Client: A binder for this site on a DUF6036 domain-containing protein has to cover hydrophobic side chains while accommodating the charges and backbone groups around them.

The target sequence is: MDFKRIFSELNKRDIKYLVAGGIAVNLYGFVRATSDLDIMLRMSDENVGKLMQLFQELGFKPRVPVNIHDFADKSKRGKWIKEKGMIVFSVYNPKNEMEGIDIMIEEFIDFNKAYEKRVTLMNQGVKVPVVSIEDLIRLKVHAGRVRDLSDVEALKEIINASKKGK

The starting minibinder, 88 residues long, is: MSLKKQLKNLQQAFQMFQDLFKFFLQIMEYHGIEDPDAEDTIEPSPNGKGEVRRYAPKTIKAYVKKYKRHAKEFRKRIKKLKKKVAAQ

Predicted starting complex, target first:
Amino acid sequence: MDFKRIFSELNKRDIKYLVAGGIAVNLYGFVRATSDLDIMLRMSDENVGKLMQLFQELGFKPRVPVNIHDFADKSKRGKWIKEKGMIVFSVYNPKNEMEGIDIMIEEFIDFNKAYEKRVTLMNQGVKVPVVSIEDLIRLKVHAGRVRDLSDVEALKEIINASKKGK
Amino acid sequence: MSLKKQLKNLQQAFQMFQDLFKFFLQIMEYHGIEDPDAEDTIEPSPNGKGEVRRYAPKTIKAYVKKYKRHAKEFRKRIKKLKKKVAAQ
């Protein structure tokens, strides 16, 4: 997956997102294998629509058999979230099925407040906005999987080490 | 899922892991600290929105070392699964 190209396109289109999941854990200094790009997204029809258009142009397809643009329709995605219990909307590259991007559906975190707390990193002139370490911990505690709880322990140790170094 | 499909998935997962490592290393080097004895830092953003992280040389070296260990593990798993595919 060409991450620099993906992030460059996200920024050019003024798409509001935050990097989360295993990539964010690595960027905070806890090294582990990860295979997906996980993002939080501002859930407005305009912002989601920009992202769905980008995915179509890049040749990504939804993992579920739906029209990708239906996710940009608030009424249709709302039914998937509430009636079908969707917690993630996933797309993949048909030419390399392990190349995936996951849109996390997290109603308990206000995206605009999370975006204000972002850590912005750079790769050769491309901005990479990352969810704050505190919000990353909240996301992982809410998910509650064994791997997520291990990540929480590591992230808390990073925070505590920073406090002691003062 | 067939052994051939499992092998293809594992090879693709390894490629994704390698691509992420390259991307992460470029970020860490861009935000690197020159002082070899420094610790990592987190500082307020110059524009007042959020924070900026800096990476000590020892953090970058540890990241590379851990990557090499994980890459070796991927190669062992791929080699083992290739033998199973060849044996069916």

How does it meet that surface?

Consultant: Its first helix lies across the hydrophobic residues, its second strand pairs with a target strand, and its second helix meets a loop. All structures and binding changes here are computed, not measured, and reflect how a model rates each variant's interface.

Client: Binder Phe23, in the first helix, rests against target Phe3, Lys4, Phe7, Asn123 and Val128, with a backbone hydrogen bond to Asn123. Would Phe23→Val be a gain or a loss?

Consultant: A large predicted loss, so the starting design remains the current lead. The variant cannot be placed reliably on the target, leaving its contacts unknown. Valine may be too short to reach this hydrophobic patch, and it is a poor helix former.

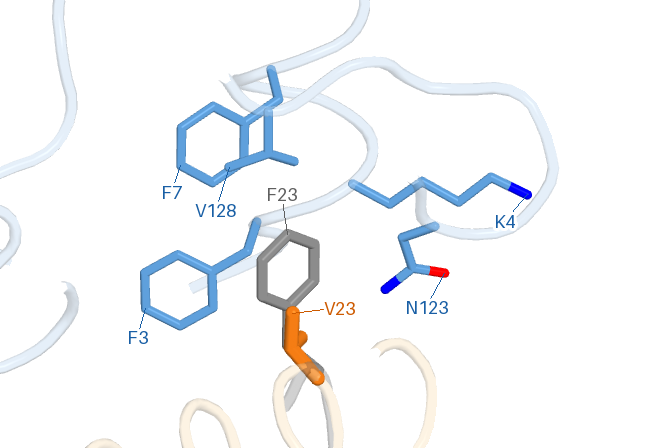
Phe23→Val laid onto the earlier pose, with the old side chain gray, the new one orange, and target Phe3, Lys4, Phe7, Asn123 and Val128 blue. Dashes in these pictures mark polar contacts in a single prediction; the text counts only contacts that most of the models share.

Client: Further along that helix, Tyr30 leans on target Met122. Would Tyr30→Ala hurt the binder's grip?

Consultant: No, predicted binding holds steady. Alanine only grazes Met122, which suggests that the ring's contact contributes little. The current lead keeps tyrosine.

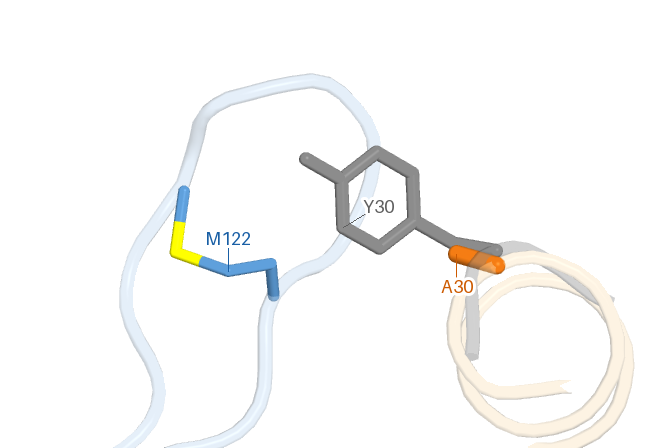
Tyr30→Ala beside target Met122.

Client: Binder Gln12, also in the first helix, touches target Asn96 and Met98. Can Gln12→Tyr be regarded as beneficial?

Consultant: No, it is predicted to be inconsequential and is set aside. Tyrosine keeps both contacts and adds target Glu99. Elsewhere some packing shifts, and binder Lys5 loses its salt bridge to target Glu97, so gains and losses may cancel.

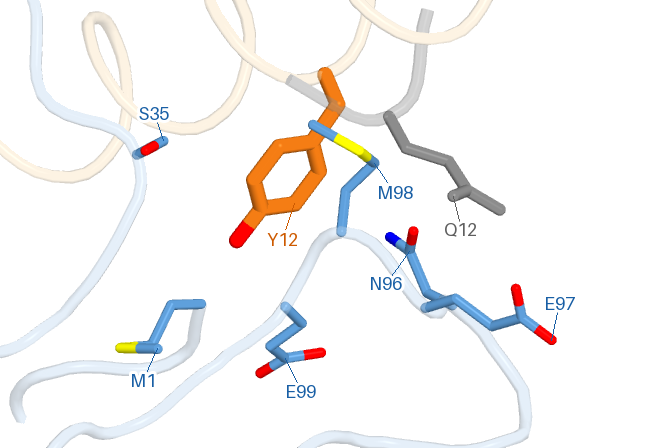
Gln12→Tyr with target Asn96, Glu97, Met98 and Glu99.

Client: In the binder's second helix, Lys66 lies against target Val31. Does Lys66→Arg make it stick better?

Consultant: No, modelled binding stays roughly where it was, and lysine stays too. Arginine also meets Val31, probably through its similar hydrocarbon stem. A hydrogen bond appears between binder Tyr63 and target Asn26 without evident benefit.

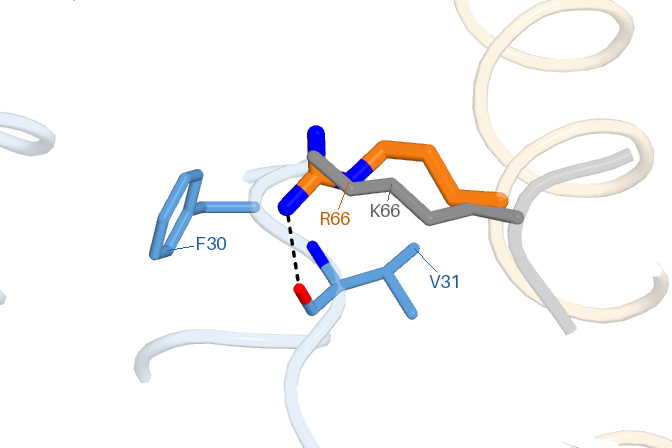
Lys66→Arg near target Phe30 and Val31.

Client: Phe17, in the binder's first helix, contacts target Ala33. Does Phe17→Leu bring stronger binding than the current lead's?

Consultant: No, the two match in the prediction, and the swap is not kept. Leucine makes no consistent target contact, so the ring's contact with Ala33 seems dispensable.

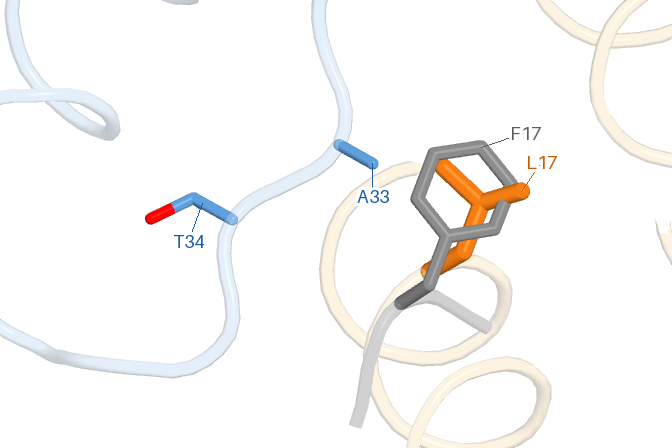
Phe17→Leu near target Ala33 and Thr34.

Client: Gly50, in a binder loop, just brushes target Glu116 and Arg118. Following Gly50→Glu, how does the binder compare with the current lead?

Consultant: It is expected to bind comparably, so glycine remains. Glutamate lies against target Arg118 and Thr120, forming a salt bridge with the first and a hydrogen bond with the second. Those bonds may only repay the cost of shedding water and losing glycine's backbone freedom.

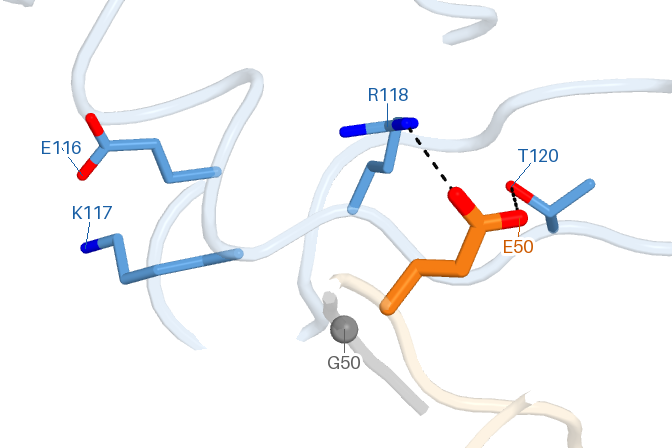
Gly50→Glu with target Glu116, Lys117, Arg118 and Thr120.

Client: Its loop neighbour Lys49 has only a glancing contact with target Arg118. Would Lys49→Asp be a gain or a loss?

Consultant: A predicted gain, and this step gives a new current lead. Asp49 sits against target Thr120, makes a backbone hydrogen bond to it, and forms a salt bridge with target Lys127. An acid plausibly suits this positively charged stretch better than lysine does. Further off, binder Tyr63 bonds to target Asn26 and binder His70 reaches target Val31, while binder His31 loses its packing against target Met122.

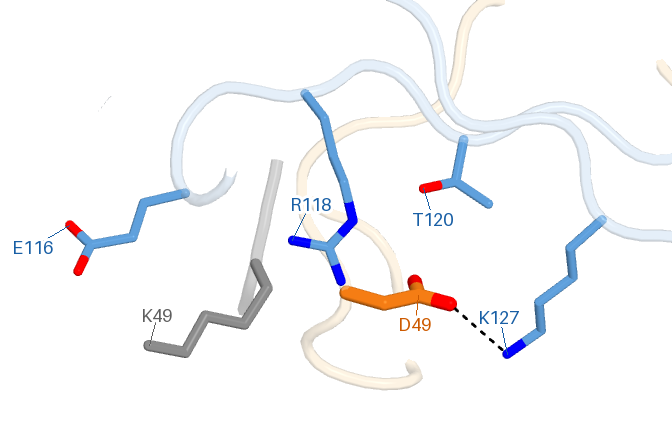
Lys49→Asp with target Glu116, Arg118, Thr120 and Lys127.

Client: With Asp49 in place, binder Lys66 still touches target Val31. Would Lys66→Thr hurt the grip?

Consultant: No, binding is predicted to hold, and the current lead stands. Threonine preserves the Val31 contact, so a positive charge seems unnecessary here. The new contacts of binder Tyr63 and His70 disappear, hinting that they were not the main source of the previous gain.

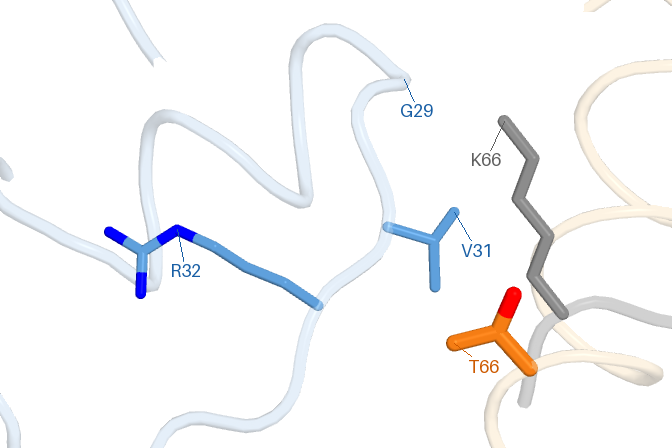
Lys66→Thr near target Gly29, Val31 and Arg32.

Client: Arg53, on the binder's second strand, rests on target Tyr28 and hydrogen-bonds to its backbone. Is Arg53→Met beneficial?

Consultant: Yes, the predictions favor it, and it joins Asp49 in the current lead. Methionine gives up the hydrogen bond but stays against Tyr28. A flexible nonpolar chain probably suits that ring while avoiding the cost of partly burying a charge.

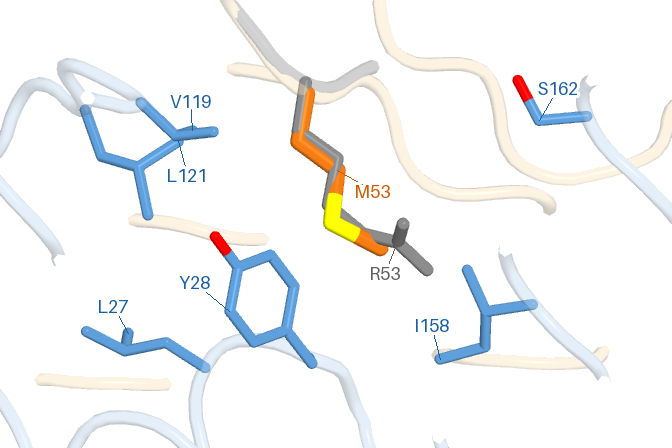
Arg53→Met among target Leu27, Tyr28, Val119 and Leu121.

Client: Back at binder Phe23, the ring spans the patch around target Phe3, Phe7 and Val128. Does Phe23→Ile make the binder stick better?

Consultant: No, computed binding is about the same, and phenylalanine stays. Isoleucine retains only the contact with target Phe3, and binder Asp19 and Gln26 lose hydrogen bonds, so the contacts do not explain the tolerance. A ring is apparently not essential. Isoleucine's extra carbon may supply bulk that valine lacks, though this background also carries two favorable swaps absent from the valine variant.

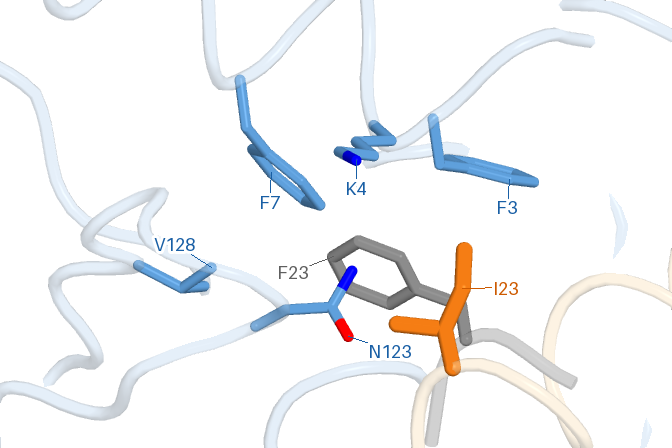
Phe23→Ile with target Phe3, Lys4, Phe7, Asn123 and Val128.

Client: Glu51, on the binder's second strand, pairs backbone to backbone with target Arg118 and Thr120. Does Glu51→Phe bring stronger binding?

Consultant: No, predicted binding matches the current lead, which keeps glutamate. The pairing survives, the ring meets target Lys117 and Val119, and binder Asp49 gains a salt bridge to target Arg118. This position probably works mainly through its backbone.

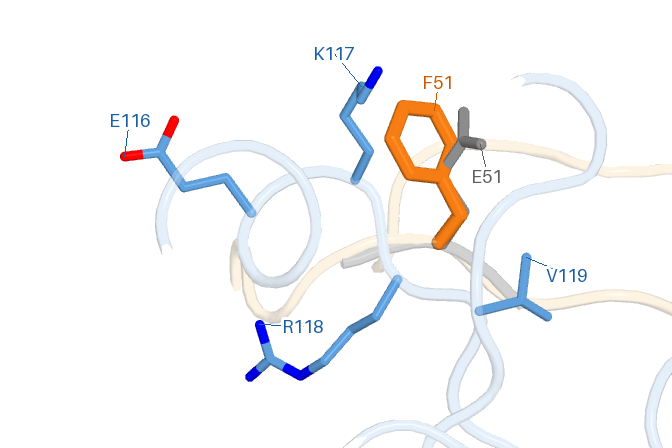
Glu51→Phe beside target Glu116, Lys117, Arg118 and Val119.

Client: Ile42, on the binder's first strand, lightly touches target Tyr28, Val119, Ser162 and Lys166. How does the binder compare following Ile42→Thr?

Consultant: It is predicted to bind far worse, so isoleucine stays. Threonine skims only Ser162 and Lys166, and binder Tyr63 loses contact with target Gly29. Such small changes hardly explain so large a drop. Perhaps the hydroxyl is unwelcome in a nonpolar space, or isoleucine helps position the binder's strands.

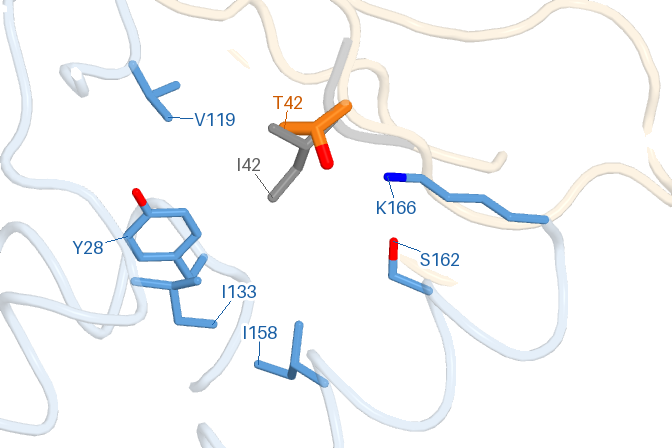
Ile42→Thr with target Tyr28, Val119, Ile133, Ser162 and Lys166.

Client: Met28, in the binder's first helix, scarcely reaches target Asn26 and Gly29. Would Met28→Glu be a gain or a loss?

Consultant: A large loss in the prediction, and it is dropped. Glutamate finds no stable target partner. Contacts shift along the helix, with binder Lys5 losing its salt bridge and binder Gln26 its hydrogen bond to target Asn123. Methionine may support the binder's own core, where a charge could unsettle the helix.

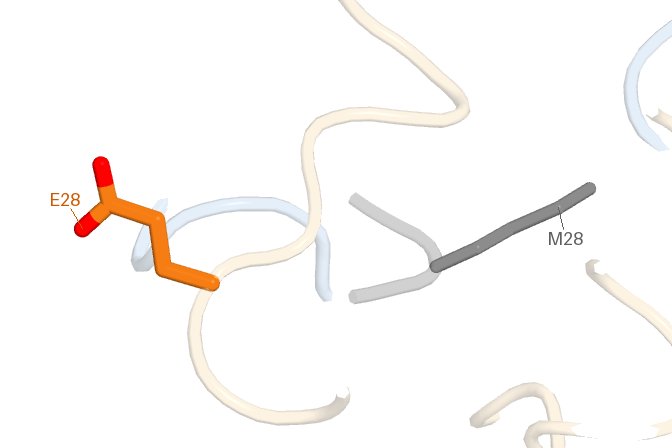
Met28→Glu with the old binder laid onto the new pose and no target residue close enough to draw.

Client: Ala13, in the same helix, is just within reach of target Met98. Would Ala13→Trp hurt the grip?

Consultant: No, modelled binding holds steady, and the swap is not carried forward. Tryptophan settles against Met98. There seems to be room for bulk beside this target loop, but little reward.

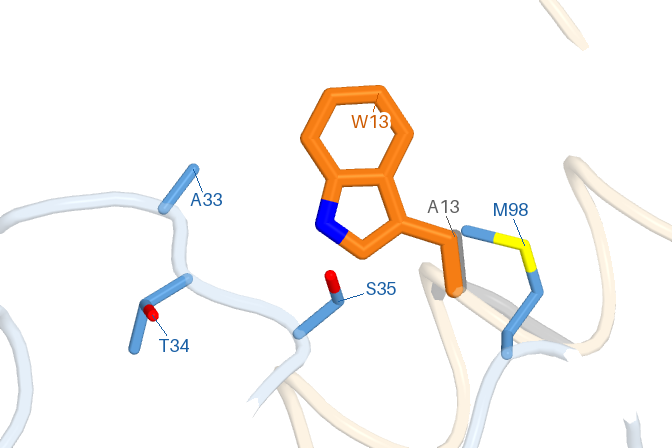
Ala13→Trp near target Ala33, Thr34, Ser35 and Met98.

Client: Phe24, in the binder's first helix, presses on Ile23, Asn26 and Leu27 of a target helix. Can Phe24→Val be regarded as beneficial?

Consultant: Yes, it is predicted to help and enters the current lead. Valine keeps target Asn26 and Leu27 and gives up target Ile23, while binder Leu20 now reaches Asn26. The ring may have crowded this spot, with a smaller side chain letting the helices fit together better.

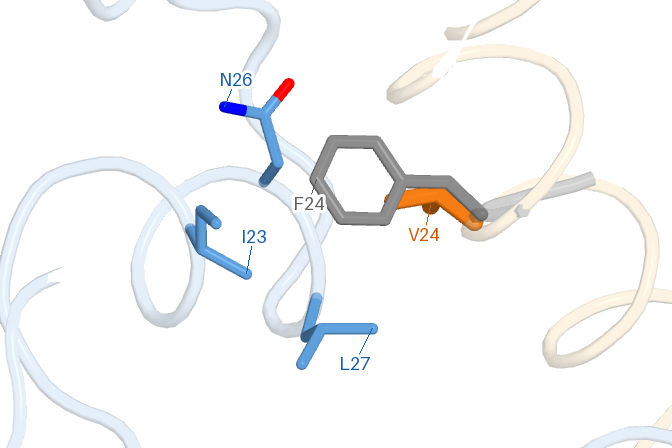
Phe24→Val against target Ile23, Asn26 and Leu27.

Client: Asn9, early in the binder's first helix, touches target Met98. Does Asn9→Met make it stick better?

Consultant: No, expected binding stays about level, so asparagine remains. Methionine keeps the same contact, while binder Lys5 loses its salt bridge to target Glu97. A more hydrophobic partner for Met98 again seems to add little.

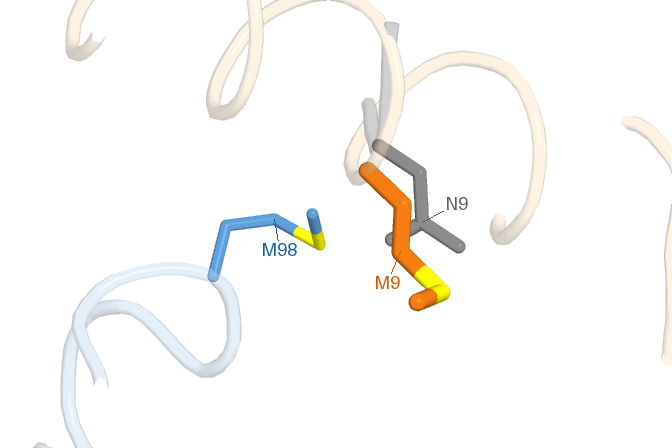
Asn9→Met beside target Met98.

Client: Which design comes out best overall?

Consultant: The one carrying Lys49→Asp + Arg53→Met + Phe24→Val. It is predicted to bind far better than the start, with a confidently modelled interface.

Its sequence is: MSLKKQLKNLQQAFQMFQDLFKFVLQIMEYHGIEDPDAEDTIEPSPNGDGEVMRYAPKTIKAYVKKYKRHAKEFRKRIKKLKKKVAAQ

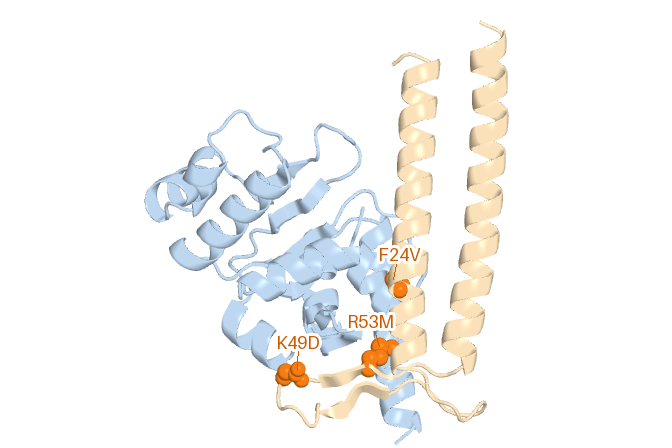
The final complex, with the target pale blue, the binder pale orange, and binder Val24, Asp49 and Met53 as orange spheres.

Client: What does this target want from a binder?

Consultant: The predictions favor a hydrophobic helix face, here binder Met16, Leu20, Phe23, Val24 and Ile27, covering the surface around target Phe3, Phe7, Ile23, Leu27 and Leu121. The preferred size varies by position: binder position 23 accepts phenylalanine or, in an improved background, isoleucine, while position 24 prefers valine to a ring.

Beside that helix, they favor backbone pairing through binder position 51, an acid at binder position 49 facing target Lys127, and a nonpolar chain at binder position 53 against target Tyr28.

They argue against valine at binder position 23, and against making binder Met28 charged or Ile42 polar, however slight their target contacts look. Added bulk near target Met98 and extra side-chain contacts from binder positions 50 and 51 bring no clear predicted benefit.